Q: The target is a ChrR-like cupin domain-containing protein: MEKQVTRTSEMNWKPLIEEGVKTDGIYVKILCFDPAANRTTAFLLKFEAGASYPLHSHPAGEEIFVLEGEVRSGKDELKKGDYLYMPPGSTHSVFSKTGCILLFRVPEEVVILK

The starting antibody Fv, numbered sequentially along each chain, is: VH: QVQLQESGPGLVKPSETLSLTCTVSGFSVSDYTWHWVRQAPGKGLEWLGVIANGGATKYNTPFTSRLTISVDTSKNQFSLKLSSVTAADTAVYYCAREDFDVIDHWGQGTLVTVSS VL: EIVLTQSPDFQSVTPKEKVTITCRASQSVSTSLHWYQQKPDQSPKLLIKHADELESGIPSRFSGSGSGTDFTLTINSLEAEDAATYYCQQVYYLPLTFGQGTKLEIK

Folding the sequences together gives this model.
């Protein structure tokens, strides 16, 4: 991975498209891509009011920072400035009553030894 | 009213495929995540697997080679197929709805007996 | 896989008494633990979600507490209709798992 600068104010929000999951009302801006691992490592998600993402897990875990608005993850209600860490393999769902903008960081996966 | 109803054969022969359908009333099958859970007679609850509202599936490890969960939006149904059954697969099978991390509704359950 | 161990396996109790059922997880499940009631020949029914949130329509004599590895379901003034088997369930890791169950009988 090399230094990457992404000017999000110069980007357009694009609908989030994920196979097997309905993501109506969720939009994405890609911040950081790792070409060696062929994966996105950081992105912004924008949730319209009432948008949700169902129960899911990430093998490498994820970090979430609330940039605007509010979001619920399980029991926890998060607002601007709050941070959530989900360990590798853990699951949660995500819902925003009034809408939000979240920064997602998906930590690098541990190298799997044969 | 939210209602889930399992249907399918109550008797299945060893080595055959167990096939069940869950009919959903009161809301669209495409708006929620759906689970299958079973309970052997006199035993506890065992999670089998899940299908997300867009069709992605995840199965409990012992079942990954034998289990298929699918959805039919035109009939407002989702289904379970479990291949190569044995007597150990005799159980009450429940379909269930997940809403935001919580299984909040269960079907009535249907007993499937695996016997010659 | 997360193992949930409930205690006791069964208990015979007198109406109007307080009942406590515990659920211990083999590793932390945060607050992602739910409680279900299953009466004889019926499907499970959600009682408590996220460790301590009472489900709509469930009597206030039921309550839950805990986080991490140790969780408790409390029935504050037991009623005859509470005779059932109670299960905890974790949803923090896949596969989703249930405790072995606690059967309550009313004297």
């Amino acid at each position: 991975m090399e230094k990457q600068v992404t000017r999000t104010s110069e980007m357009n929000w694009k609908p989030l498209i994920e196979e097997g999951v309905k993501t109506d009302g969720i939009y994405v801006k890609i911040l950081c891509f790792d070409p060696a691992a062929n994966r996105t490592t950081a992105f912004l998600l924008k949730f319209e009011a009432g948008a949700s993402y169902p129960l899911h897990s990430h093998p490498a875990g994820e970090e979430i920072f609330v940039l605007e608005g509010e979001v619920r993850s399980g029991k926890d209600e998060l607002k601007k400035g709050d941070y959530l860490y989900m360990p590798p393999g853990s699951t949660h769902s995500v819902f925003s009553k009034t809408g939000c903008i979240l920064l997602f960081r998906v930590p690098e996966e541990v190298v799997i030894l044969k | 009213q939210v209602q889930l109803q399992e249907s399918g054969p109550g008797l299945v022969k060893p080595s055959e495929t167990l096939s069940l359908t869950c009919t959903v009333s009161g809301f669209s099958v495409s708006d929620y995540t759906w689970h299958w859970v079973r309970q052997a007679p006199g035993k506890g609850l065992e999670w089998l697997g899940v299908i997300a509202n867009g069709g992605a599936t995840k199965y409990n490890t012992p079942f990954t080679s034998r289990l298929t969960i699918s959805v039919d939006t035109s009939k407002n149904q989702f289904s379970l197929k479990l291949s190569s059954v044995t007597a150990a697969d005799t159980a009450v099978y429940y379909c269930a709805r997940e809403d935001f991390d919580v299984i909040d509704h269960w079907g009535q359950g249907t007993l499937v007996t695996v016997s010659s | 896989e997360i193992v949930l161990t409930q205690s006791p396996d069964f208990q015979s109790v007198t109406p109007k008494e307080k009942v406590t059922i515990t659920c211990r997880a083999s590793q932390s499940v945060s607050t992602s633990l739910h409680w279900y009631q299953q009466k004889p020949d019926q499907s499970p029914k959600l009682l408590i979600k996220h460790a301590d949130e009472l489900e709509s329509g469930i009597p206030s004599r039921f309550s839950g507490s805990g986080s991490g590895t140790d969780f408790t379901l409390t029935i504050n003034s037991l009623e005859a209709e509470d005779a059932a088997t109670y299960y905890c369930q974790q949803v923090y890791y896949l596969p989703l798992t249930f405790g072995q169950g606690t059967k309550l009988e009313i004297k």

A: All structures and effects discussed here come from computation rather than experiment.

Q: What does VL L94→F do?

A: This CDR-L3 leucine rests against target T91. The substitution is predicted to be helpful and becomes the baseline. Phenylalanine keeps that contact and also reaches target L55, probably covering more of this hydrophobic loop residue.

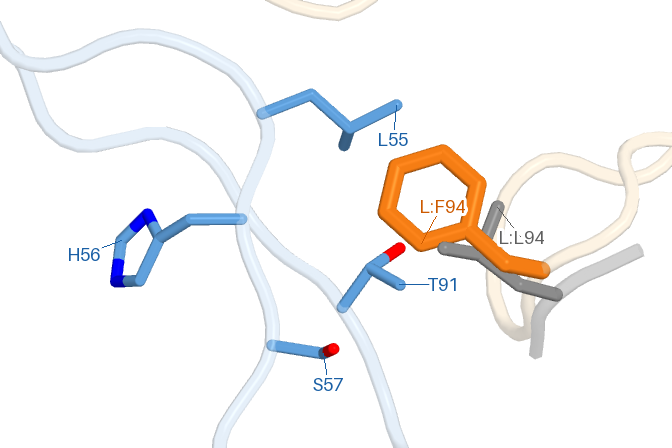
VL L94→F beside target L55 and T91, with the old side chain gray, the new one orange and target residues blue. These views use one predicted model apiece and draw its polar contacts as dashes; some don't hold up in repeat predictions, and the text doesn't count them.

Q: How about VH F100→L?

A: In CDR-H3, the phenylalanine lies across target R72 to G74 and S93 to F95. The variant is expected to be a stronger binder and is carried forward. Leucine contacts just target S93 and F95, and VL L96 loses touch with target L55. The smaller side chain may fit more comfortably, though the contacts alone don't explain the gain.

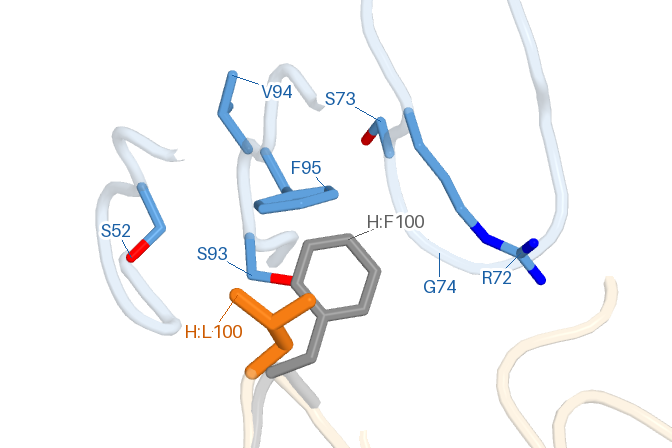
VH F100→L with target R72, S93 and F95.

Q: And VH N53→Y?

A: The CDR-H2 asparagine sits against target K22 and hydrogen-bonds to its backbone. The predicted effect is negative, so asparagine stays. Tyrosine touches target K22 and P54 and hydrogen-bonds to target S52, but gives up the original backbone bond, which seems to be worth more.

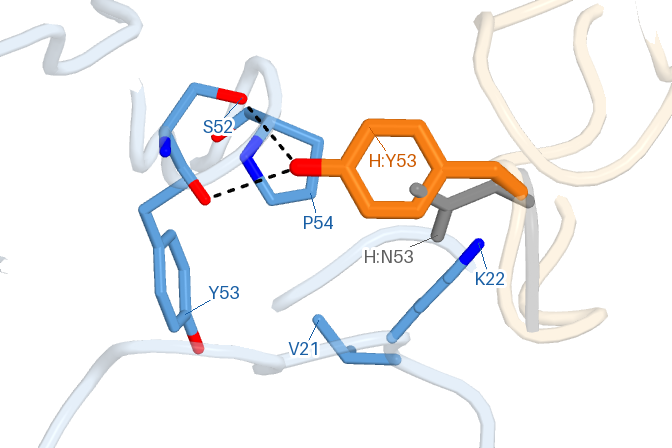
VH N53→Y near target K22, S52 and P54.

Q: What happens with VH K58→H?

A: This CDR-H2 lysine leans on target L113. The change is predicted to be neutral and is not kept. Histidine holds the same contact, VH T57 gains a backbone hydrogen bond to that leucine, and VL L96 meets target L55 again, all apparently adding little.

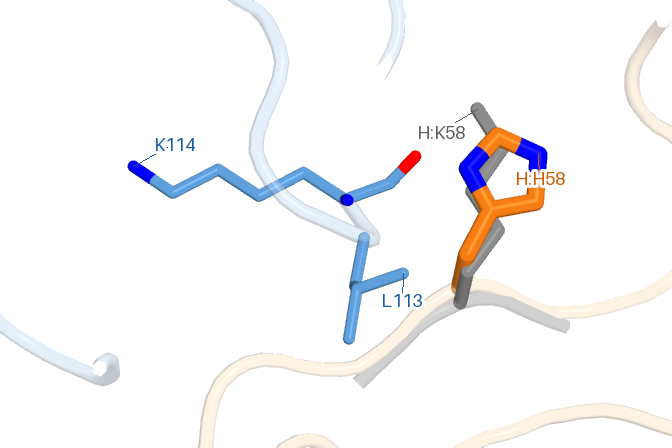
VH K58→H beside target L113 and K114.

Q: What about VH N53→V?

A: Here valine replaces the asparagine bonded to the backbone of target K22. That is predicted to be harmful, and the baseline stands. Although VL L96 regains target L55, valine only grazes the target's G20 to K22 loop. As with tyrosine, the missing hydrogen bond is the likely cost.

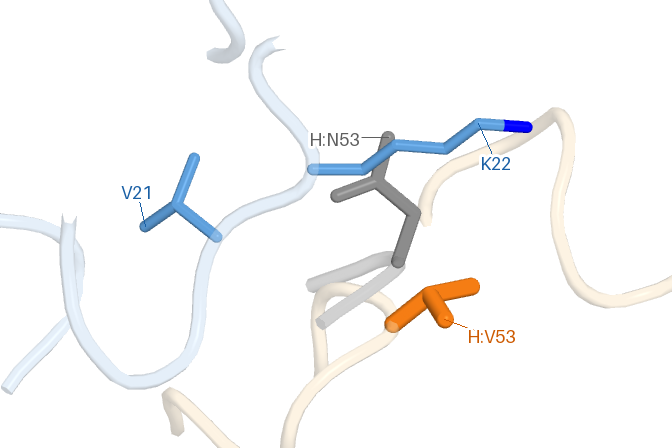
VH N53→V next to target V21 and K22.

Q: How does VH S30→G fare?

A: In the baseline, this CDR-H1 serine just brushes target K22. Its replacement is predicted to be harmless, but is not adopted. Glycine is similarly peripheral, suggesting that the hydroxyl contributes little. VL L96 again picks up target L55 without evident benefit.

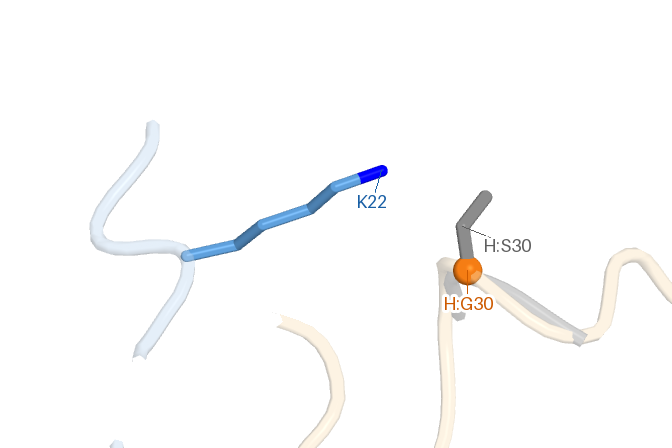
VH S30→G near target K22.

Q: What comes of VH E98→M + VL F94→L?

A: The CDR-H3 glutamate hardly reaches target L55, while the phenylalanine contacts target L55, T91 and L113. Together the substitutions are predicted to be beneficial, and both enter the baseline. Methionine settles against target L55, and the restored leucine contacts only target T91. A nonpolar partner for target L55 plausibly outweighs losing the ring, though the methionine is not assessed alone.

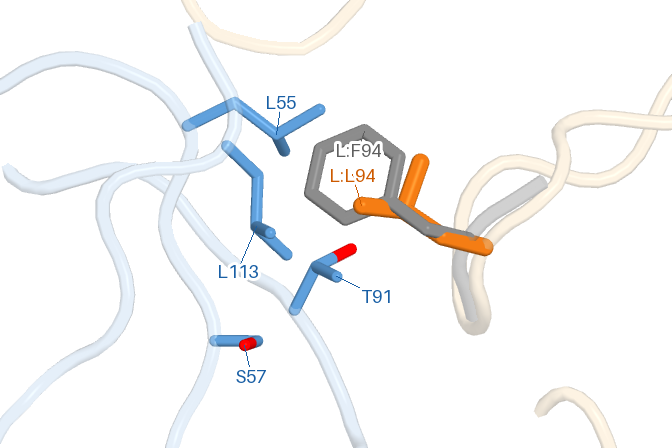
VL F94→L, one of the paired substitutions, with target L55, T91 and L113.

Q: And VH V50→W?

A: This CDR-H2 valine makes only glancing contact with target L113. With tryptophan, the Fv is expected to be a stronger binder, and it becomes the baseline. The large ring reaches target L55, probably filling space and burying nonpolar surface that valine cannot.

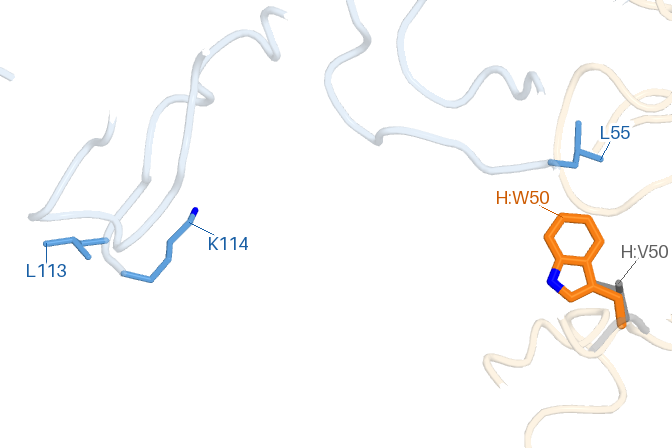
VH V50→W with target L55, L113 and K114.

Q: What does VL T31→E do?

A: The CDR-L1 threonine lies against target K75. The predicted effect is negligible, so threonine remains. Glutamate keeps that contact but also approaches target D76, so attraction to the lysine may be offset by repulsion from the aspartate.

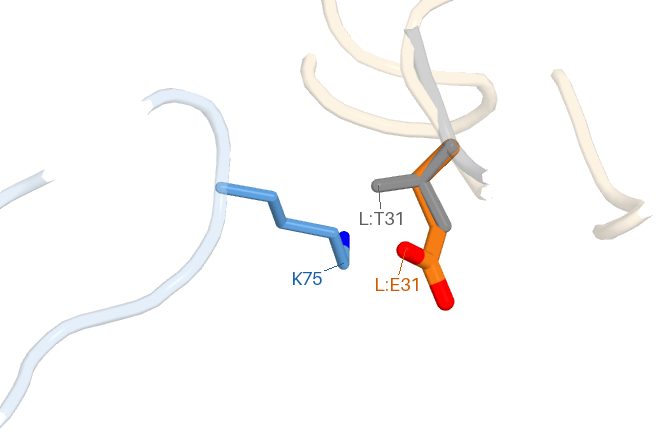
VL T31→E beside target K75.

Q: How about VH M98→V + VL H50→D?

A: The methionine covers target L55, and the CDR-L2 histidine rests on target G74 and K75. This pair is predicted to be strongly deleterious and is dropped. Valine has no lasting contact with the target. Aspartate keeps the histidine's neighbours, but VL E53 loses its salt bridge to target K75. Both lost hydrophobic packing and crowding of an already acidic loop could contribute, and their shares cannot be separated.

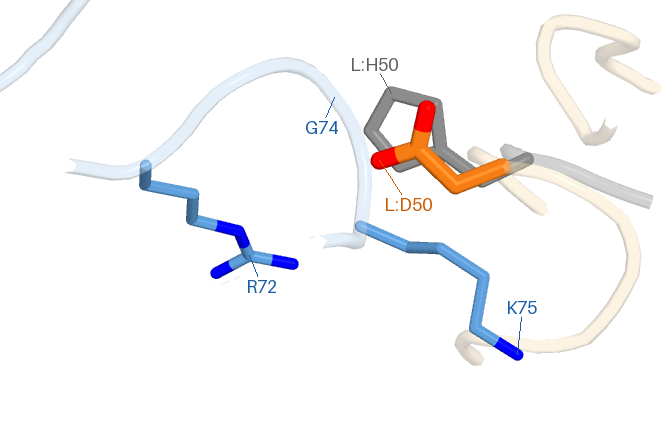
VL H50→D, one of the paired substitutions, near target R72, G74 and K75.

Q: What happens with VH D101→G?

A: This CDR-H3 aspartate skims target L55, G74 and S93. The variant is expected to be a weaker binder and is set aside. Glycine makes little contact, and while the VH L100 backbone gains a hydrogen bond to target S93, VL L94 loses target T91. The aspartate may help hold the loop's shape, since its direct contacts explain little.

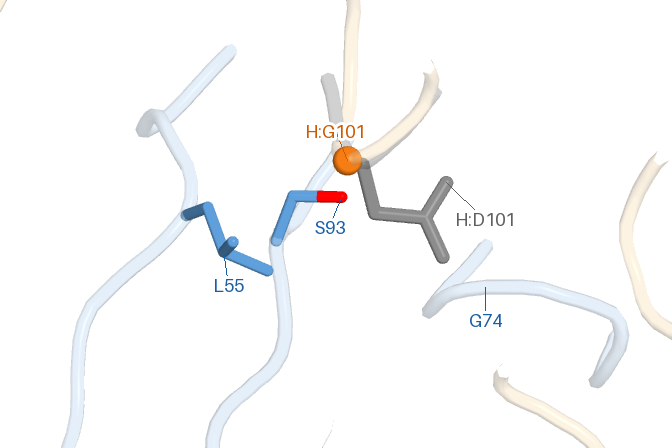
VH D101→G with target L55, G74 and S93.

Q: And VH D31→G?

A: The CDR-H1 aspartate forms a salt bridge with target K22. Removing it is predicted to be harmless, though the baseline keeps it. Glycine makes no persistent contact. Perhaps the bridge gains little over leaving both charges in water.

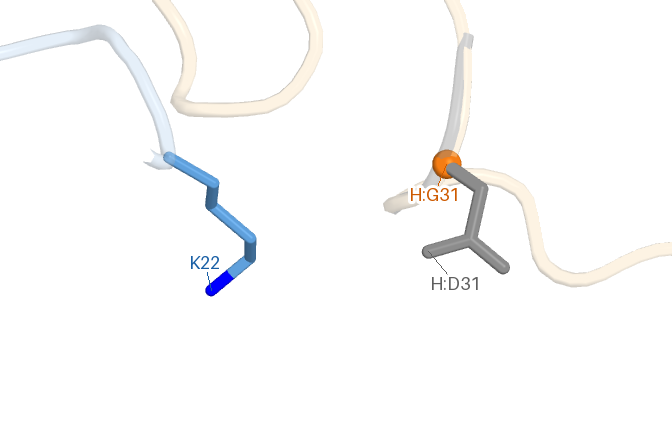
VH D31→G near target K22.

Q: How does VH L100→Y fare?

A: Leucine sits against target S93 and F95. Tyrosine is predicted to be deleterious, so leucine stays. Of those contacts, the ring keeps only target F95. With phenylalanine also trailing leucine, this spot seems to suit a smaller aliphatic side chain.

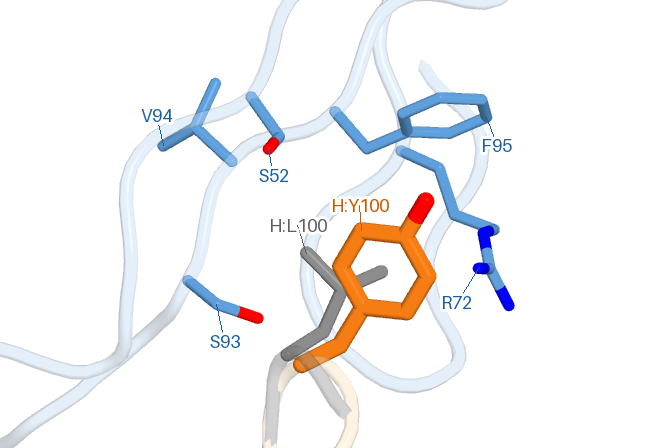
VH L100→Y beside target S93 and F95.

Q: What about VH D101→Q + VL V91→L?

A: The aspartate lightly touches target L55, G74 and S93, and the CDR-L3 valine's backbone hydrogen-bonds to target T91. For the pair, the predicted effect is negative, and neither is kept. Glutamine contacts target L55, H92 and S93 and hydrogen-bonds to target G74 and S93. Leucine retains the backbone bond and adds target L55. However, VL L94 loses target T91, as it does with glycine at VH 101. That shift may matter, but neither substitution can be blamed individually.

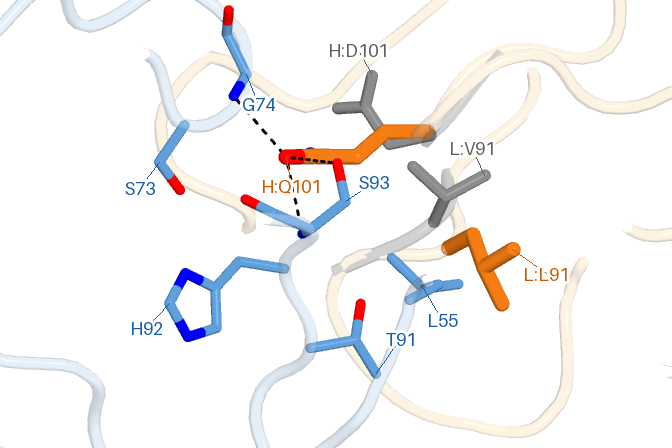
VH D101→Q + VL V91→L with target L55, G74, T91, H92 and S93.

Q: What does VL Y93→F do?

A: This CDR-L3 tyrosine lies over target G89 and S90. The substitution is predicted to be neutral, leaving the baseline unchanged. Phenylalanine covers the same residues, so the hydroxyl appears dispensable.

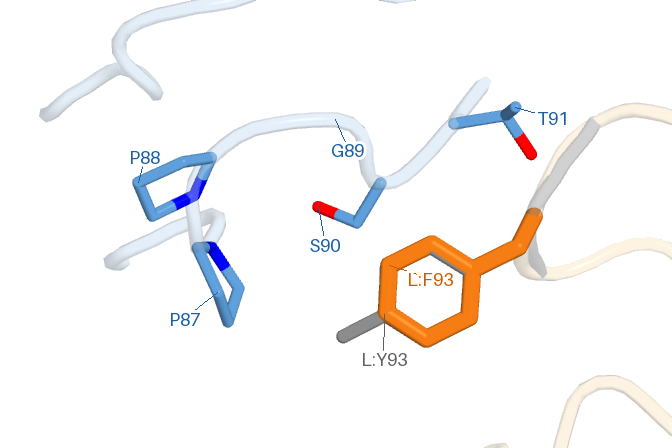
VL Y93→F beside target G89 and S90.

Q: And VH N53→Y on the present baseline?

A: Asparagine still touches target K22 and bonds to its backbone. The substitution is again predicted to be harmful and is left out. Tyrosine once more contacts target K22 and P54 and bonds to target S52, reinforcing the inference that these cannot replace the asparagine's bond.

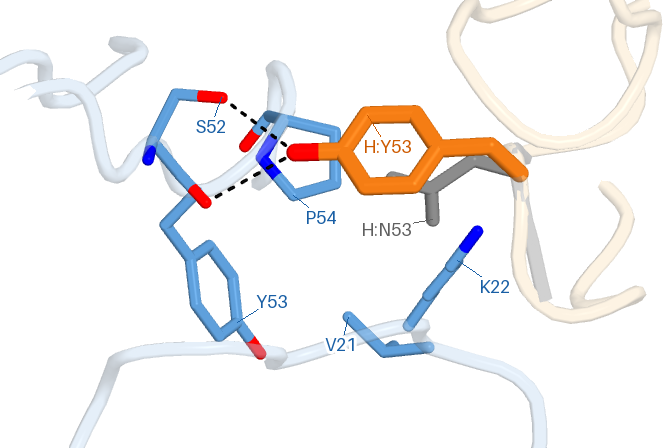
VH N53→Y with target K22, S52 and P54.

Q: Which variant comes out best overall?

A: The one carrying VH V50→W + E98→M + F100→L, with VL back at its starting sequence. It is expected to be a much stronger binder than the starting Fv, and its interface is modelled with confidence. Its sequence is: VH: QVQLQESGPGLVKPSETLSLTCTVSGFSVSDYTWHWVRQAPGKGLEWLGWIANGGATKYNTPFTSRLTISVDTSKNQFSLKLSSVTAADTAVYYCARMDLDVIDHWGQGTLVTVSS VL: EIVLTQSPDFQSVTPKEKVTITCRASQSVSTSLHWYQQKPDQSPKLLIKHADELESGIPSRFSGSGSGTDFTLTINSLEAEDAATYYCQQVYYLPLTFGQGTKLEIK

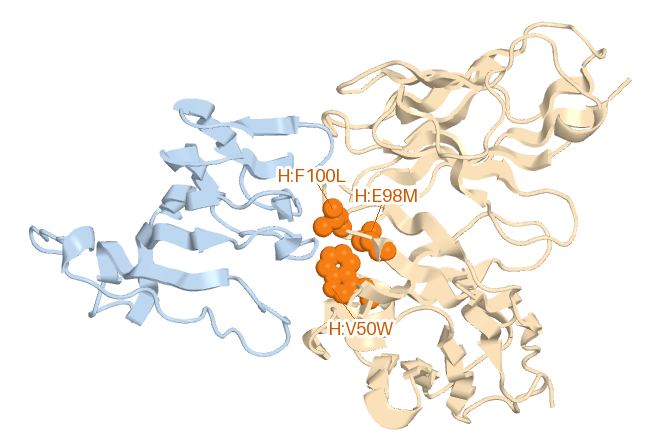
The whole final complex, with the target pale blue, the binder pale orange and the side chains that differ from the start as orange spheres.

Q: So what does this target want from a binder?

A: The predictions favor nonpolar side chains long enough to reach target L55, namely tryptophan at VH 50 and probably methionine at VH 98. Against target S93 and F95, they prefer leucine at VH 100 to either aromatic tried. At VH 53 they favor asparagine, bonded to the backbone of target K22, while the neighbouring VH G54 to A56 backbone engages target G20.

The favored model also pairs acidic VL D52 and E53 with the target's basic R72 and K75 patch, and bonds the backbone of VL V91 and Y92 to target T91. VH 30, 31 and 58 and VL 31 and 93 tolerate the substitutions tried. The predictions argue against tyrosine or valine at VH 53, glycine at VH 101, enlarging VH 101 and VL 91 together, and especially shortening VH 98 while adding an acid at VL 50.